Designing a nanobody against a GntR-type domain from Falseniella ignava

An asparagine sits in a surface loop of the target, its amide able both to donate and to accept hydrogen bonds. That loop and the nearby helices form the binding site on this HTH gntR-type domain-containing protein from Falseniella ignava. All structures here are computer models, and all binding outcomes are predicted from them, not measured.

Target: MNINSHLPIYEQLKQYFKSEIVSGNLTPGQELPSRRSIAQEFKVNPNTVQRAFKELEEEHIITTDANVPSRVTEDIQIIDALRHTLLQQAMIDFYQLIQQLNISPRTALEALNEFIQQKEEKQ

Starting nanobody: QVQLVESVGGLVQPGDSLRLSCAASGPPYFRYSFAWFRQVPGKEREFVSHIRGDRNTNYADSVEGRFTISRDSAKRTVYLQMNTLAPEDTAAYYCAAGLARYPYSELLTVDASWGQGTLVTVSS

The two are predicted to dock like this:
Amino acid sequence: MNINSHLPIYEQLKQYFKSEIVSGNLTPGQELPSRRSIAQEFKVNPNTVQRAFKELEEEHIITTDANVPSRVTEDIQIIDALRHTLLQQAMIDFYQLIQQLNISPRTALEALNEFIQQKEEKQ
Amino acid sequence: QVQLVESVGGLVQPGDSLRLSCAASGPPYFRYSFAWFRQVPGKEREFVSHIRGDRNTNYADSVEGRFTISRDSAKRTVYLQMNTLAPEDTAAYYCAAGLARYPYSELLTVDASWGQGTLVTVSS
């Protein structure tokens, strides 16, 4: 995780875990490390980790039972909905950028298609 | 890149047990799945066992029932418990790590991390 200056650290932690969950690097039902372990790993305050985890739990992305580690939700529908939400936000950001650069949506779509094809060919 | 270091293997007799460990360092341990592969000189690496972050496991048919893979997040270590060893288990054993989203069948083709290998010899 790279700490960025524009978002609160607890929000950056939330986005990190959301990304790892939707990509499958953290699988459904997987136990998460302790808040202390995460704080040490990312060099952040444990209370910041606790806030991030509380908000993830409120969004049903993780589950927490008393005296047991937090876990990634087993509900695949929640994970799929989260993936869709993250993709939608990326599209909103992209659309705002092309408006700022005065790039037409058609030109932007062609450029994106070319970019994706180049990435697939280099694989 | 996660760095992987296997324990020292050994020379054992048929029927013996041996436990290998693999220490992982660097990026966060919890985002990886881990596998053991083995290689006899002149042959391709063959799959032995795989463990996911949710602790689901897979085994090659030749070792199922005899070998057990496990992981310990607190120690950042993966283990291979090898029981009832036979001469055909003689090989260099490699620990591998890949991002958990990749199935174990793709570890030889993706940019996975590998240990240096450790020799296990079962006398004939």
């Amino acid at each position: 995780m790279n700490i960025n200056s524009h978002l609160p650290i607890y929000e950056q932690l939330k986005q990190y875990f959301k990304s790892e969950i939707v990509s499958g690097n953290l699988t459904p039902g997987q136990e998460l490390p302790s808040r202390r372990s995460i704080a040490q790993e990312f060099k952040v305050n444990p209370n910041t980790v606790q806030r991030a985890f509380k908000e993830l739990e409120e969004e049903h992305i993780i589950t927490t039972d008393a005296n047991v580690p937090s876990r990634v939700t087993e509900d695949i529908q929640i994970i799929d909905a989260l993936r869709h939400t993250l993709l939608q936000q990326a599209m909103i950001d992209f659309y705002q950028l092309i408006q700022q650069l005065n790039i037409s949506p058609r030109t932007a779509l062609e450029a994106l298609n070319e970019f994706i094809q180049q990435k697939e060919e280099k694989q | 890149q996660v760095q992987l270091v296997e324990s020292v293997g050994g020379l054992v007799q048929p029927g013996d047990s041996l436990r290998l460990s693999c220490a992982a360092s660097g990026p966060p341990y919890f985002r990886y799945s881990f596998a053991w592969f083995r290689q006899v000189p002149g042959k391709e690496r063959e799959f032995v066992s795989h463990i996911r972050g949710d602790r689901n496991t897979n085994y090659a048919d030749s070792v199922e029932g005899r070998f057990t893979i496990s992981r310990d997040s607190a120690k950042r270590t993966v283990y291979l418990q090898m029981n009832t060893l036979a001469p055909e288990d003689t090989a260099a054993y490699y620990c591998a790590a890949g991002l958990a989203r990749y199935p174990y069948s793709e570890l030889l083709t993706v940019d996975a991390s590998w240990g240096q290998g450790t020799l296990v010899t079962v006398s004939s």

Numbering runs sequentially along each chain, not by an antibody scheme. Each candidate changes the binder and is compared with the working design, the best one so far.

The binder's Leu99, in CDR3, rests against the target's Asn25. Does binding survive L99M intact?

Prediction: No, it weakens sharply. The model cannot place this binder reliably, so its new contacts are unknown. Methionine is also hydrophobic but is longer and more flexible, which may unsettle the loop.

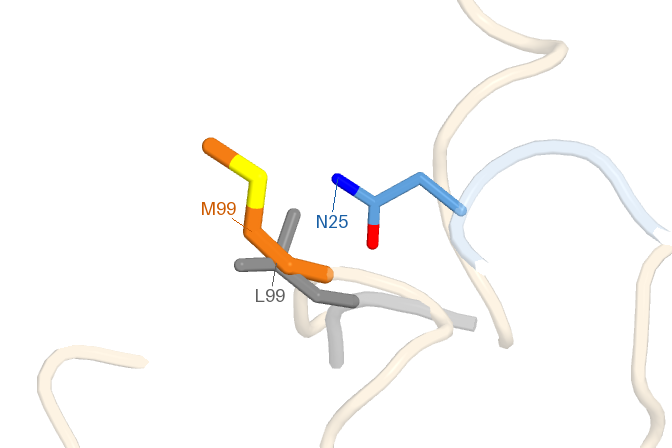
L99M beside the target's Asn25, with the old side chain gray, the new one orange and target residues blue. These views use one predicted model apiece and draw its polar contacts as dashes; the discussion ignores those that don't recur across predictions.

In the binder's CDR1, Pro28 lies against the target's Glu41 and Phe42. Binder Phe30 nestles among the target's Tyr16, Phe17, Leu26 and Pro33, with a backbone hydrogen bond to Gln30. Is the P28Y/F30Y variant a weaker or stronger partner?

Prediction: Weaker, it appears. No dependable binding geometry emerges. A hydroxyl may be unwelcome in the largely nonpolar patch around Phe30, but neither change can be blamed alone.

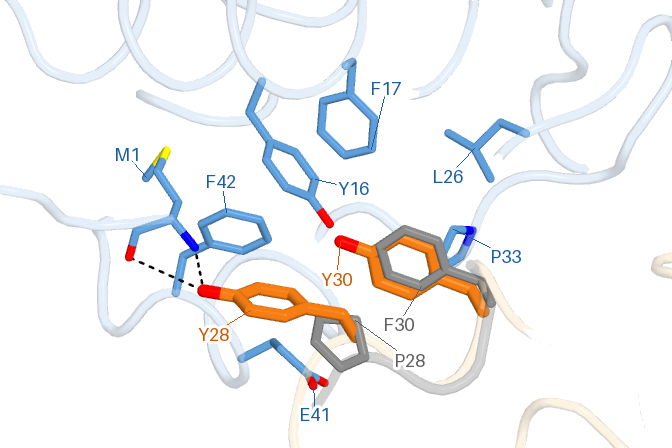
P28Y/F30Y with target residues including Tyr16, Phe17, Leu26, Pro33, Glu41 and Phe42.

The binder's Arg31, in CDR1, forms a salt bridge with the target's Glu20. What would you expect from R31Y?

Prediction: Expect much weaker binding. The variant's placement is uncertain. Tyrosine has no positive charge to offer the glutamate, so losing the bridge is the likely cause.

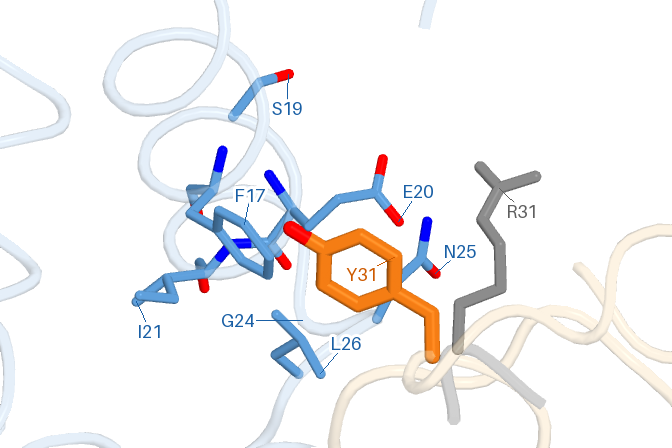
R31Y laid onto the earlier design's pose, near target residues including Glu20 and Asn25.

The binder's Arg52, in CDR2, grazes the target's Thr27. Its Arg101, in CDR3, lies along the target's Ser23 and Gly24 and hydrogen-bonds to Asn25. Is R52N/R101H enhancing, neutral or detrimental?

Prediction: Strongly detrimental. The model settles on no trustworthy arrangement. Histidine may lack the reach of Arg101, although the two changes are not separated.

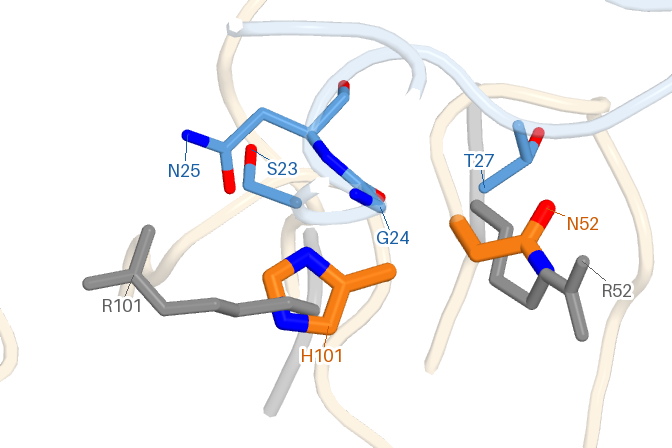
R52N/R101H laid onto the earlier design's pose, with the target's Ser23, Gly24, Asn25 and Thr27.

The binder's Pro28 touches the target's helix at Glu41 and Phe42. Does binding survive P28M intact?

Prediction: Yes, and it improves. Met28 keeps both contacts and adds a backbone hydrogen bond to Glu41, while binder Phe30 loses touch with the target's Phe17. Proline has no backbone NH, so replacing it probably frees a donor. P28M enters the working design.

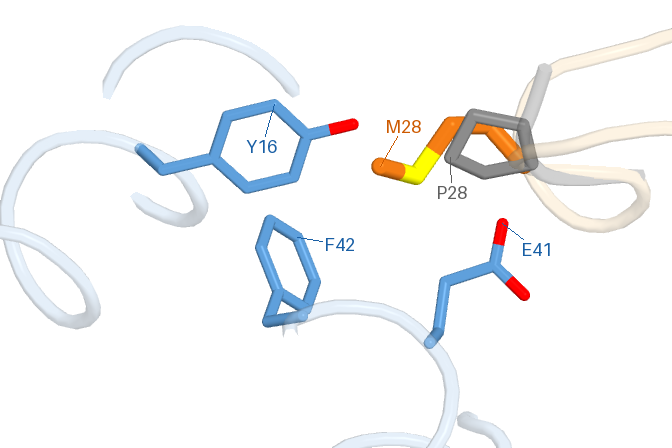
P28M with the target's Tyr16, Glu41 and Phe42.

The binder's Leu99 still leans on the target's Asn25. Is the L99R variant a weaker or stronger partner?

Prediction: Much weaker, it appears. As with methionine, no reliable complex emerges. One replacement is charged and the other is not, so their shared length and flexibility are the likelier problem.

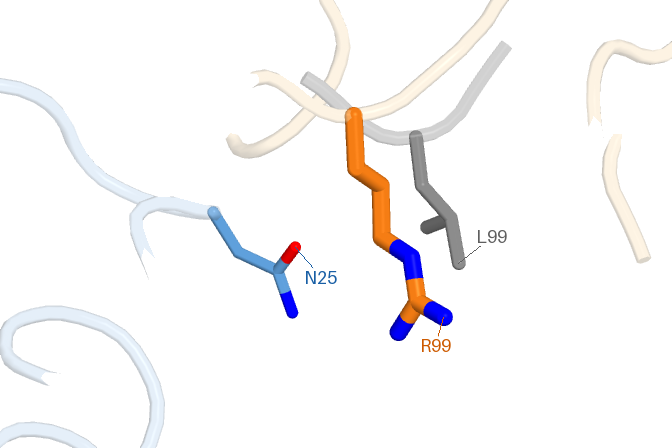
L99R beside the target's Asn25.

The binder's Gly98 has no steady contact with the target, while neighboring Leu99 meets the target's Asn25. What would you expect from G98A/L99P?

Prediction: Expect stronger binding. Ala98 still makes no lasting contact, and Pro99 only brushes Asn25. However, the binder's Arg31 and Arg101 now press against Asn25, and its Ala100 gains a backbone hydrogen bond to it. Both changes restrict backbone motion and may hold CDR3 in a suitable shape. They are carried forward together, their separate contributions unknown.

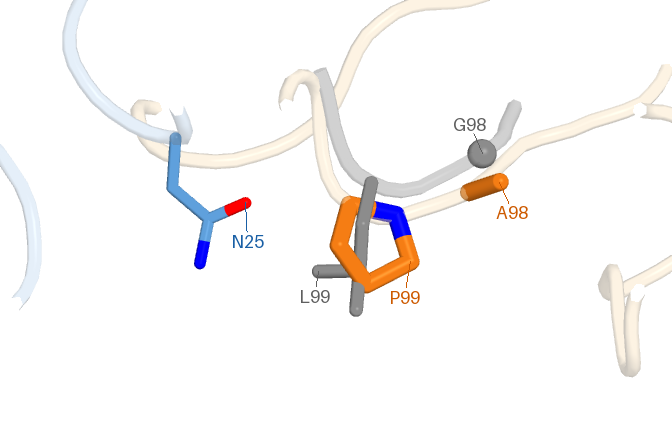
G98A/L99P with the target's Asn25.

The binder's Met28 touches the target's Glu41 and Phe42 and bonds to Glu41 through its backbone. Is M28L enhancing, neutral or detrimental?

Prediction: Neutral. Leu28 preserves these interactions and also reaches the target's Tyr16, an extra contact that seems to add little. Met28 stays.

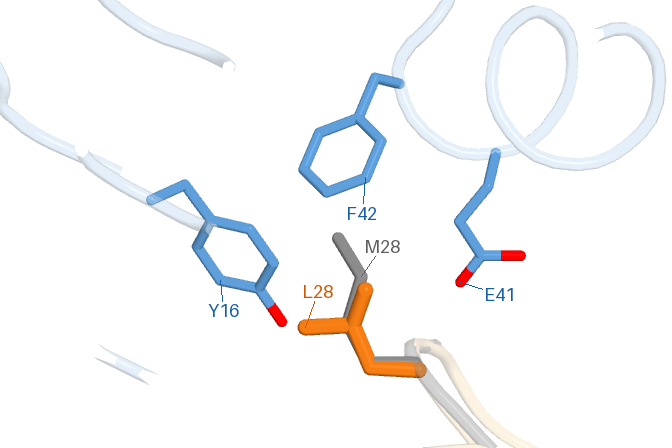
M28L with the target's Tyr16, Glu41 and Phe42.

In the working design, the binder's Asp54, in CDR2, hydrogen-bonds to the target's Thr27 and rests on Gln30. Does binding survive D54S intact?

Prediction: Yes, essentially intact. Ser54 instead bonds to the backbone of the target's Glu31. Binder Phe30 loses contact with target Leu26, and binder Arg101 with target Ser23. The new bond may offset the losses, and Asp54 stays.

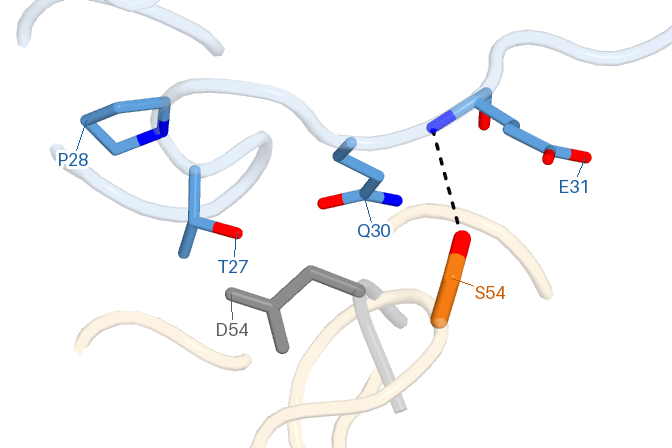
D54S with the target's Thr27, Pro28, Gln30 and Glu31.

The binder's Met28 offers side-chain contact to the target's Glu41 and Phe42, plus its backbone bond to Glu41. Is the M28A variant a weaker or stronger partner?

Prediction: Apparently neither. Ala28 gives up the side-chain contacts but keeps the hydrogen bond. Methionine, leucine and alanine all make this bond and fare alike, suggesting that the backbone explains their advantage over proline. Met28 is retained.

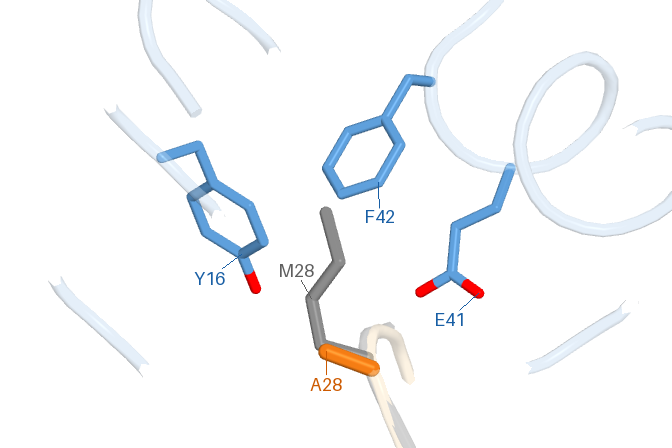
M28A with the target's Tyr16, Glu41 and Phe42.

The binder's Gly53, in CDR2, only skims the target's Gln30. What would you expect from G53Y?

Prediction: Expect weaker binding. Tyr53 lies against the target's Gln30 and Glu31, but its neighbors pay a price: binder Arg52 loses Thr27, and binder Asp54 loses both Thr27 and Gln30. A side chain here probably pushes CDR2 out of position.

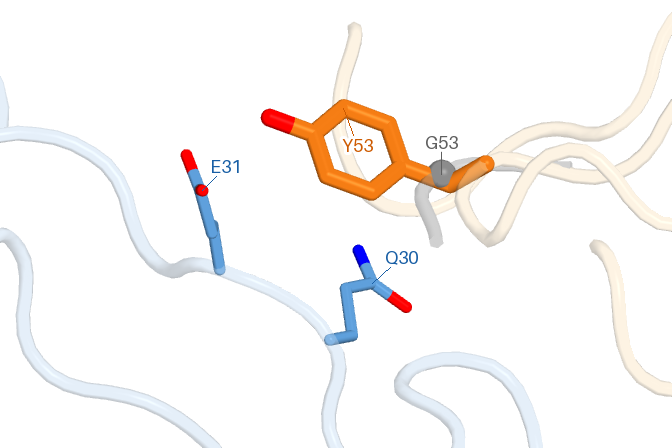
G53Y with the target's Gln30 and Glu31.

The binder's Phe30 fits against the target's Tyr16, Leu26 and Pro33, with its backbone bonded to Gln30. Is F30T enhancing, neutral or detrimental?

Prediction: Detrimental. Thr30 retains only the backbone bond and the Pro33 contact. Binder Met28 trades its close fit against the target's Glu41 for Tyr16 and Phe17, and binder Arg52 loses Thr27. Threonine is probably too small and polar for this patch.

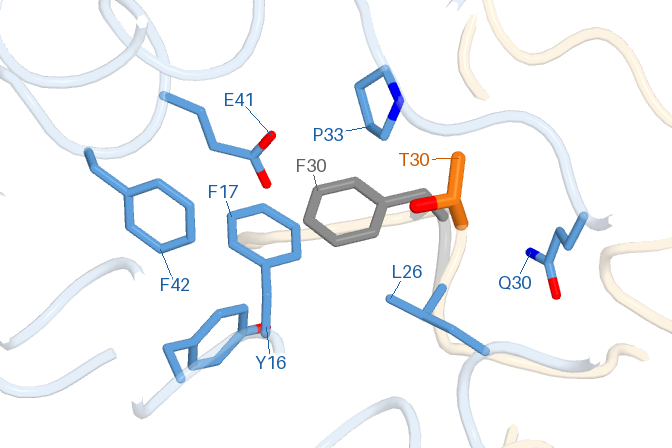
F30T with target residues including Tyr16, Phe17, Leu26, Gln30 and Pro33.

The binder's Met28 meets the target's Glu41 and Phe42, while its Gly53 has slight contact with target Gln30. Does binding survive M28Y/G53L intact?

Prediction: No, it weakens greatly. Tyr28 keeps the contacts and backbone bond of methionine. Leu53 settles against Gln30, and binder Arg52 again loses the target's Thr27. Crowding at 53 is a plausible cause, but tyrosine at 28 is not tested alone and may contribute.

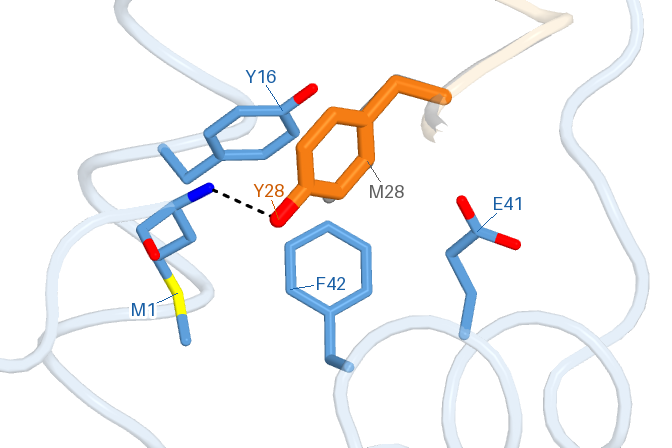
M28Y with the target's Met1, Tyr16, Glu41 and Phe42.

The binder's Pro27, in CDR1, sits at the fringe of the target's Glu41. Is the P27K variant a weaker or stronger partner?

Prediction: Apparently neither. Lys27 remains just as marginal and forms no salt bridge. An opposite charge nearby seems insufficient by itself, and Pro27 stays.

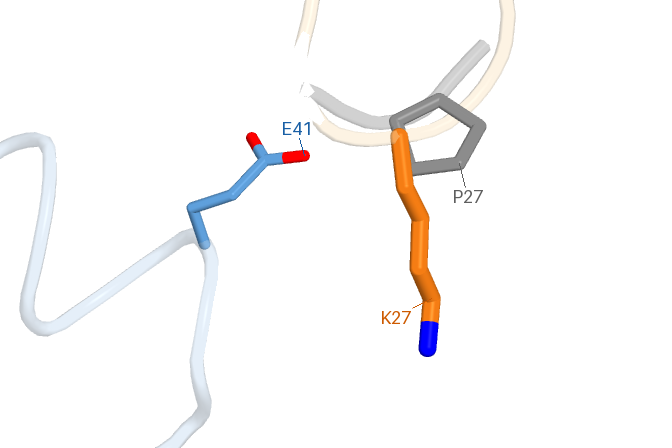
P27K beside the target's Glu41.

The binder's Gly53 grazes the target's Gln30. Binder Arg101 spans the target's Ser23, Gly24 and Asn25, hydrogen-bonding to the latter two. What would you expect from G53N/R101S?

Prediction: Expect much weaker binding. Asn53 bonds to Gln30 and the Asn25 backbone, but the binder's Arg52 and Asp54 lose their hold on Thr27, and Asp54 also leaves Gln30. Ser101 keeps the bonds to Asn25 yet loses the Gly24 bond and its close fit against Ser23 and Asn25. Either change, or both, could be responsible.

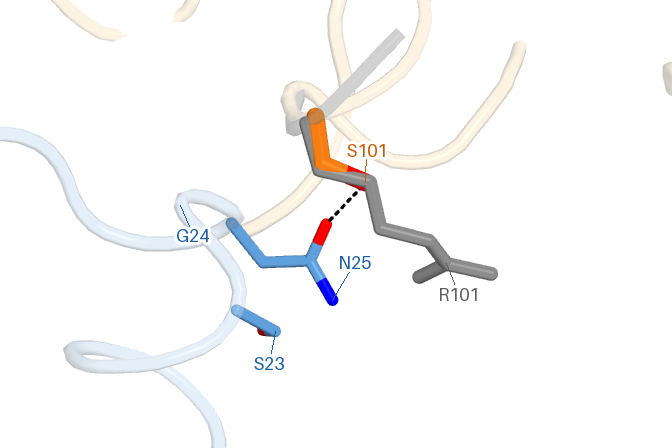
R101S with the target's Ser23, Gly24 and Asn25.

The binder's Asp54 hydrogen-bonds to the target's Thr27 and touches Gln30. Is D54N enhancing, neutral or detrimental?

Prediction: Enhancing. Asn54 rests on Thr27 and Gln30, bonds to Thr27 through its backbone, and adds a hydrogen bond to the backbone of the target's Pro28. Unlike aspartate, its amide can donate to a backbone carbonyl. Serine also removes the charge but brings no gain, so the amide's reach probably matters. D54N is kept.

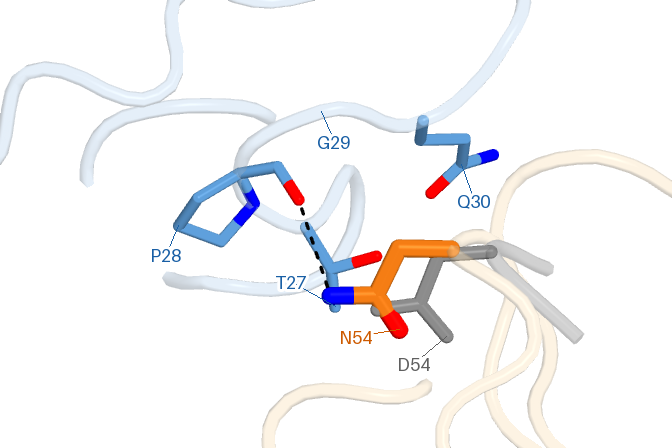
D54N with the target's Thr27, Pro28, Gly29 and Gln30.

The best design overall carries P28M/D54N/G98A/L99P. It is predicted to bind far better than the starting nanobody, and its interface is modeled with confidence.

Final nanobody: QVQLVESVGGLVQPGDSLRLSCAASGPMYFRYSFAWFRQVPGKEREFVSHIRGNRNTNYADSVEGRFTISRDSAKRTVYLQMNTLAPEDTAAYYCAAAPARYPYSELLTVDASWGQGTLVTVSS

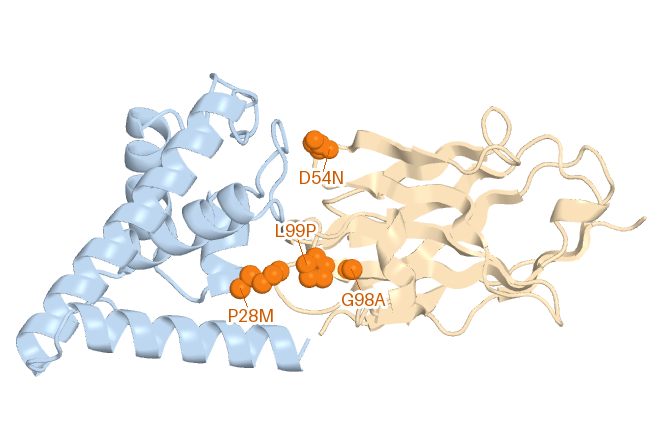
The final complex, with the target pale blue, the binder pale orange and side chains that differ from the start as orange spheres.

The predictions favor a binder that surrounds the target's Asn25 and makes hydrogen bonds along its loop. In CDR3, that means keeping the long side chain of Arg101 and the backbone bond from Ala100, supported by the Ala98 and Pro99 pair. In CDR2, they favor glycine at 53, leaving Arg52 against the target's Thr27, and an amide at 54.

In CDR1, the models favor a nonpolar aromatic ring at 30 for the target's Tyr16, Leu26 and Pro33, and arginine at 31 for its Glu20. Position 28 appears to need a free backbone NH for the target's Glu41, with methionine, leucine and alanine serving about equally. The binder's framework Arg76 also forms a salt bridge with Glu41 in the final model, though its contribution is untested.

The same predictions argue against proline at 28, a small polar residue at 30, loss of the charge at 31, and long, flexible side chains at 99. Shortening Arg101 also looks risky, though it is only tried alongside other changes. Every side chain tried at 53 gains contacts of its own while its neighbors lose some, so the models favor leaving that position as glycine.